Engineer: The target is a putative pterin-4-alpha-carbinolamine dehydratase from Bacteroidota, possibly one domain of it. An antibody Fv sits against a site made of helices and neighboring loops.

Target: MKPVLTDSELHLAIPTLKAWKIENDHLVKHFRFDDFSEAFAFMSRVALLSEKLNHHAHWLAVYNKVSLSLQTHEAGGITEKDLEFARMVDDFAD

Starting Fv: VH: EVQLVESGGGLVQPGGSLRLSCAASGYTFKSYLMHWVRQAPGKGLEWIGGIVARNGQTIFSPKFKGRFTISADTSKNTAYLQMNSLRAEDTAVYYCARALIALLFAYWGQGTLVTVSS VL: DIQMTQSPSSLSASVGDRVTITCRASSSDKDIVVHWYQQKPGKAPKLLIYSASALDSGVPSRFSGSRSGTDFTLTISSLQPEDFATYYCQQSSDTATFGQGTKVEIK

Numbering is sequential along each chain. How do the proteins meet?

Analyst: All structures and outcomes here are computational predictions, with no experimental measurements behind them. The heavy loops gather around target L12, P15 and T16 and reach target L83, R87 and D91. The light chain meets target K2, P3 and T6.

Engineer: What happens with heavy K30→S, heavy N55→Y and light Y50→N?

Analyst: The variant ranks far worse than the parent sequence. Heavy K30 and N55 only graze target T16 and P15, whereas light Y50 hydrogen-bonds to target K2. Shorter asparagine may miss that partner, but the variant has no reliable placement to confirm it.

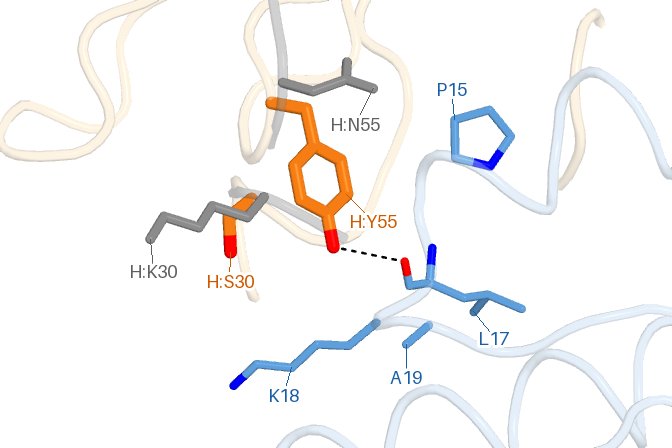
Heavy N55→Y and K30→S near target P15, L17 and K18, with old side chains gray, new ones orange and target residues blue. Throughout, dashed lines are the polar contacts of just the one model drawn; the text counts only contacts that most of the models share.

Engineer: And heavy S31→D with light V33→I?

Analyst: A large predicted loss. Heavy S31 lies against target R87 and makes backbone hydrogen bonds to target T16 and R87; light V33 brushes target T6 and E9. Aspartate might be repelled by nearby target D91, though the new arrangement is uncertain.

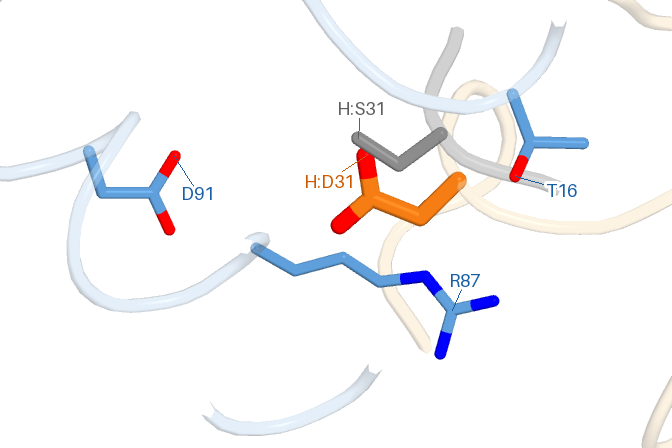
Heavy S31→D beside target T16, R87 and D91.

Engineer: How does heavy Y32→S fare?

Analyst: It is predicted to impair binding severely, leaving no dependable model of the complex. The tyrosine rests against target R87, and serine is probably too small to replace that broad surface.

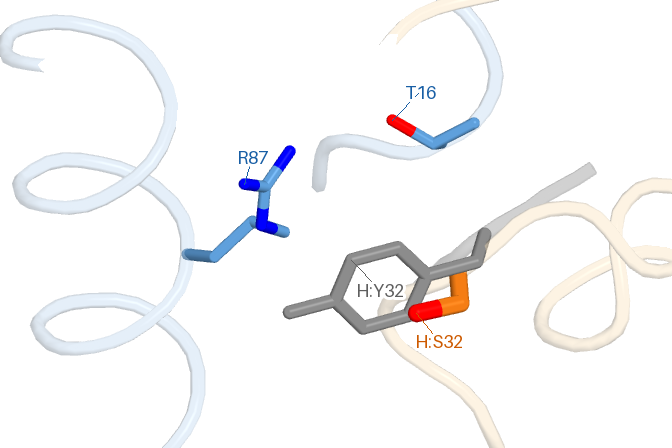
Heavy Y32→S with target T16 and R87.

Engineer: What about heavy L100→K?

Analyst: It ranks better and becomes the parent sequence. Leucine's backbone hydrogen bond to target R87 gives way to a salt bridge between lysine and target E80, which also gains a hydrogen bond from light Y50. These additions apparently outweigh the new lysine's closeness to positively charged target K2.

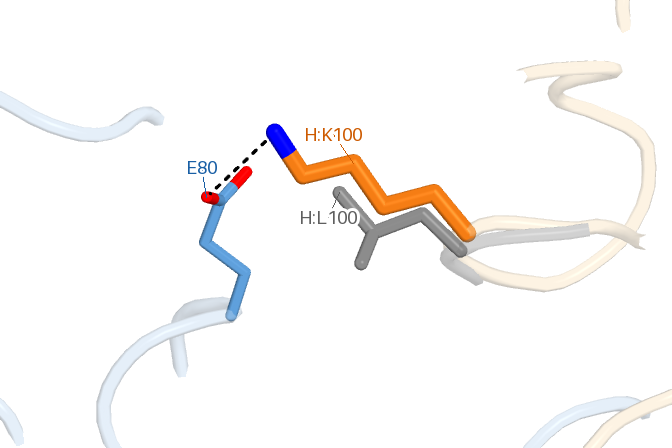
Heavy L100→K beside target E80.

Engineer: What do heavy S31→R and R54→K do together?

Analyst: They are predicted to destabilize the complex greatly. Heavy R31 forms salt bridges with target D91 and D94, but approaches like-charged target K18 and loses the backbone bond to target R87. Heavy R54 bonds to the target T16 backbone and lies along target L17 and K18; lysine instead bonds only to the target L17 backbone. Heavy V52 also loses target T16. New salt bridges, even with extra packing at target P3 and L5, seem not to repay those losses.

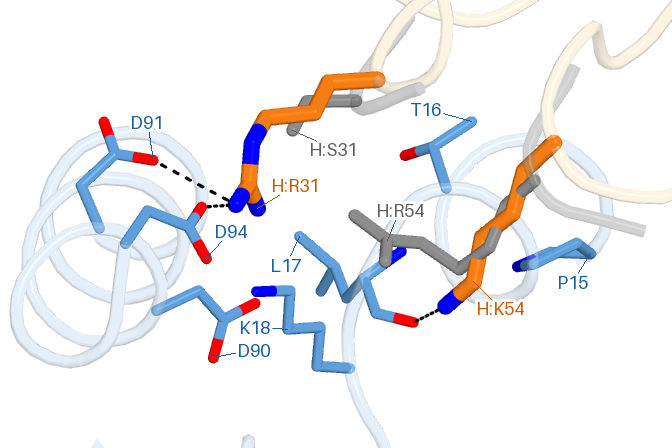
Heavy S31→R and R54→K among target T16, L17, K18, D91 and D94.

Engineer: And heavy I101→V with light S51→G?

Analyst: The ranking is essentially unchanged, so the parent sequence stays. Valine keeps isoleucine's hydrophobic contact with target L83 and adds target L5. Glycine largely gives up serine's contact with target P3, but light Y50 settles against that proline and heavy K100 against target E80, perhaps compensating.

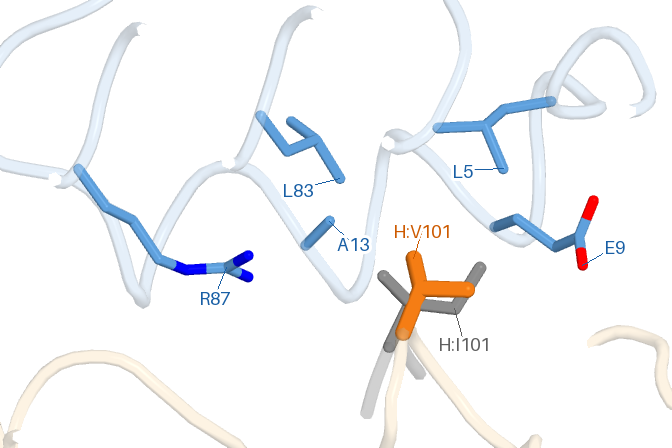
Heavy I101→V near target L5, L83 and R87.

Engineer: How about heavy L33→T, heavy A102→N and light S51→W?

Analyst: That variant is far inferior by the score, with no trustworthy placement. In the parent sequence, heavy L33 and A102 both contact target L12, and light S51 meets target P3. Polar groups beside leucine, or a bulky tryptophan beside proline, could be responsible.

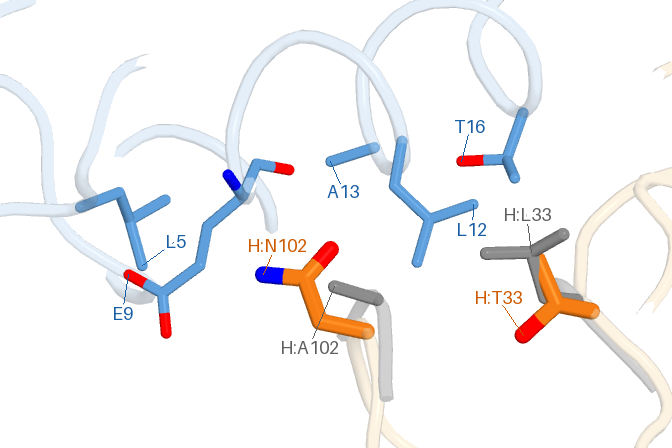
Heavy A102→N and L33→T around target E9, L12 and T16.

Engineer: What comes of heavy L33→K and L103→V?

Analyst: The predicted loss is large, and the new contacts are unresolved. Both leucines press against target L12. Adding charge at one position while shortening the other plausibly spoils this hydrophobic cluster.

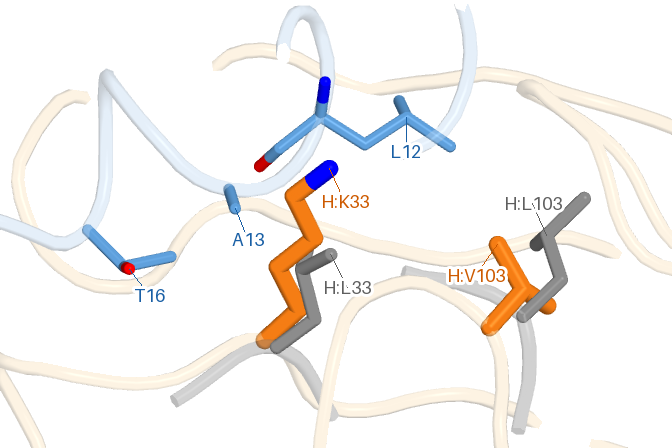
Heavy L33→K and L103→V, overlaid on the parent sequence's pose, near target L12, A13 and T16.

Engineer: And heavy R54→Y with heavy I59→R?

Analyst: They rank far worse, and the Fv cannot be placed with confidence. Tyrosine may not reproduce arginine's bond to the target T16 backbone, while heavy I59, another nonpolar partner of target L12, becomes charged. Either change could matter.

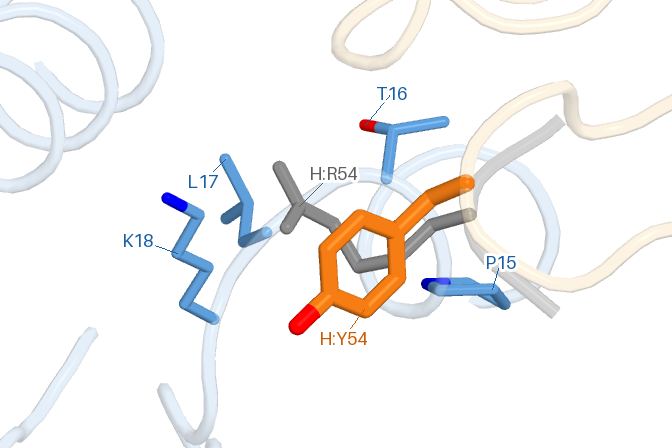
Heavy R54→Y beside target P15, T16, L17 and K18.

Engineer: What does heavy Y32→H do?

Analyst: It ranks about level and is not carried forward. Histidine rests against target R87 as tyrosine does. Given the serine result, a ring seems to matter here more than tyrosine specifically.

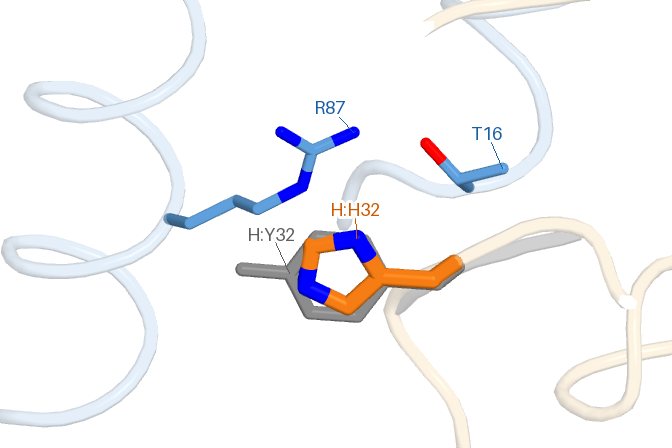
Heavy Y32→H with target T16 and R87.

Engineer: How do heavy Q57→Y and K100→Y fare?

Analyst: They are predicted to impair binding greatly, with no clear bound arrangement. Heavy Q57 only skims target P15, whereas heavy K100 supplies the salt bridge to target E80. Losing that charge pair is a plausible cause, though the changes are not separated.

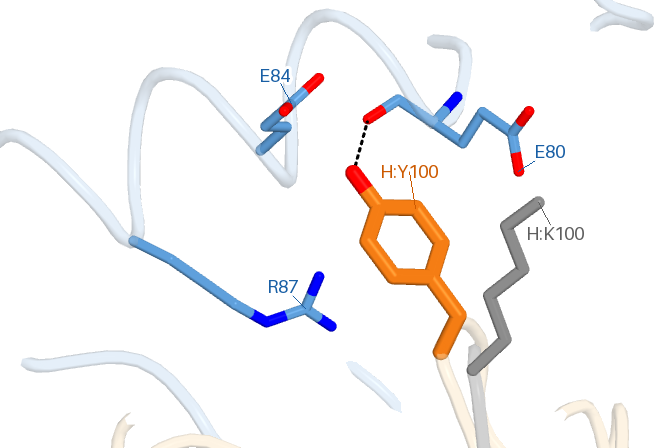
Heavy K100→Y near target E80, E84 and R87.

Engineer: What about heavy R54→T?

Analyst: It is inferior by the score. Threonine bonds to the backbone of target P15 instead of T16 and lacks arginine's contacts with target L17 and K18. Heavy V52 loses target T16, although packing appears at target P3 and L5. Arginine probably suits this loop by combining reach with a broad hydrogen-bonding tip.

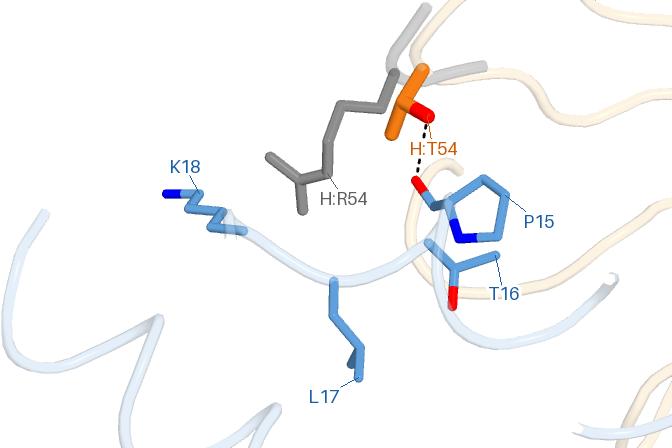
Heavy R54→T beside target P15, T16, L17 and K18.

Engineer: And heavy V52→I with heavy L104→I?

Analyst: A predicted gain, making this the parent sequence. Heavy I52 keeps valine's contacts with target P15 and T16, and heavy I104 grazes target E9 where leucine has no steady partner. Heavy I101 now meets target E80, light D31 hydrogen-bonds to target T6 and the target D7 backbone, and heavy K100 is no longer close to target K2. The benefit may come from a subtle resettling of the interface, attributable to neither change alone.

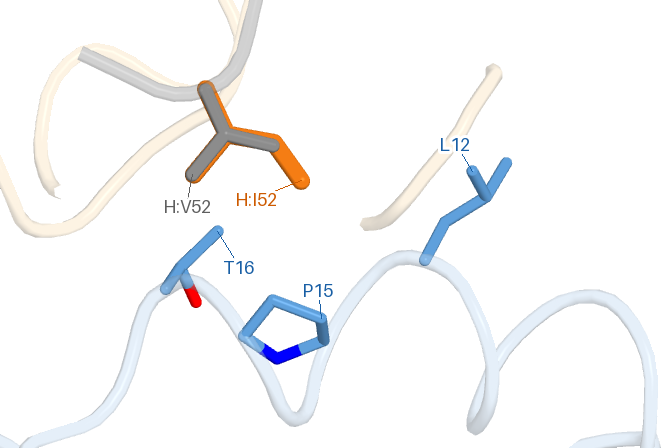
Heavy V52→I near target L12, P15 and T16.

Engineer: What happens with heavy I101→V, heavy L103→F and light D31→K?

Analyst: The variant is superior by the score, and all three changes enter the parent sequence. Valine keeps target L83 but drops target L5 and E80, phenylalanine takes over leucine's contact with target L12, and light K31 abandons aspartate's hydrogen bonds to target T6, D7 and S8. Heavy L33 also loses target T16. In return, heavy T28 bonds to target D91, heavy K100 lies against target E80, and light Y50 against target P3. The aromatic ring may cover target L12 better, but the contacts do not clearly explain the gain.

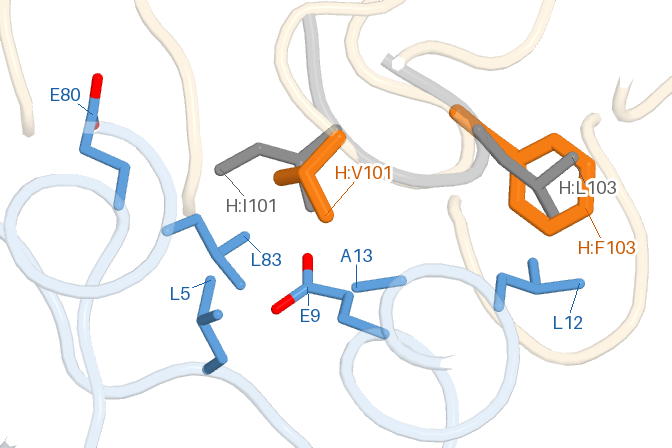
Heavy I101→V and L103→F among target L5, L12, E80 and L83.

Engineer: How about heavy I52→N and R54→V?

Analyst: The pair is predicted to destabilize the complex markedly. Asparagine scarcely reaches target P15 and T16, which isoleucine covers. Valine still touches target T16 but lacks arginine's backbone bond and its contacts with target L17 and K18. Bonds to target K2 and D91 and packing at target L83 also vanish, suggesting that this heavy loop helps position the whole Fv.

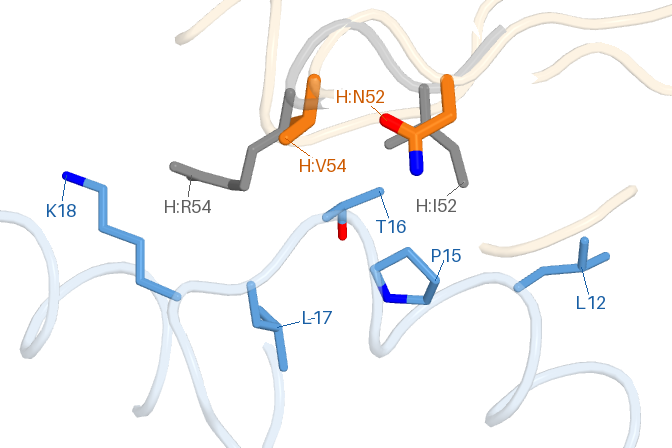
Heavy R54→V and I52→N near target P15, T16, L17 and K18.

Engineer: Which design is best overall?

Analyst: The one carrying heavy V52→I, L100→K, I101→V, L103→F and L104→I with light D31→K. It ranks far better than the start, and its interface is confidently predicted.

Final Fv: VH: EVQLVESGGGLVQPGGSLRLSCAASGYTFKSYLMHWVRQAPGKGLEWIGGIIARNGQTIFSPKFKGRFTISADTSKNTAYLQMNSLRAEDTAVYYCARAKVAFIFAYWGQGTLVTVSS VL: DIQMTQSPSSLSASVGDRVTITCRASSSDKKIVVHWYQQKPGKAPKLLIYSASALDSGVPSRFSGSRSGTDFTLTISSLQPEDFATYYCQQSSDTATFGQGTKVEIK

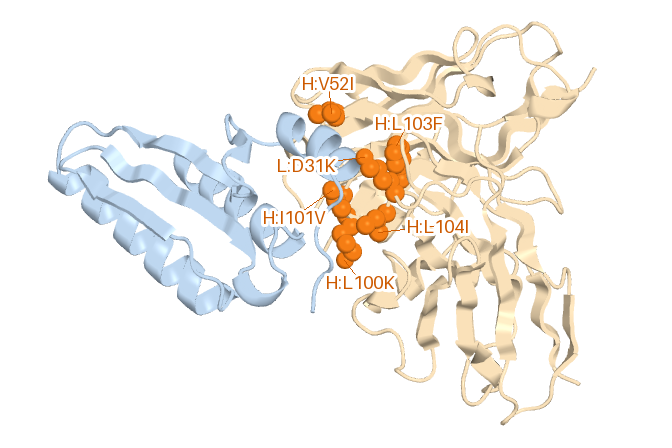
The whole final complex, with the target pale blue, the binder pale orange and side chains that differ from the start as orange spheres.

Engineer: What does this target want from a binder?

Analyst: The predictions favor nonpolar side chains around target L12, supplied by heavy L33, I59, A102 and F103, with heavy I52 over target P15 and T16 and valine or isoleucine at heavy 101 against target L83. Single changes support lysine at heavy 100 for target E80, a ring at heavy 32 for target R87, and arginine at heavy 54 along target T16 to K18. Hydrogen bonds from heavy T28, heavy S31 and light Y50 complete the modelled interface.

The predictions argue against small side chains at heavy 32 or 54. Less certainly, because those changes come in combinations, they disfavor polar or charged groups around target L12, charge at heavy 31, and removing the lysine that pairs with target E80.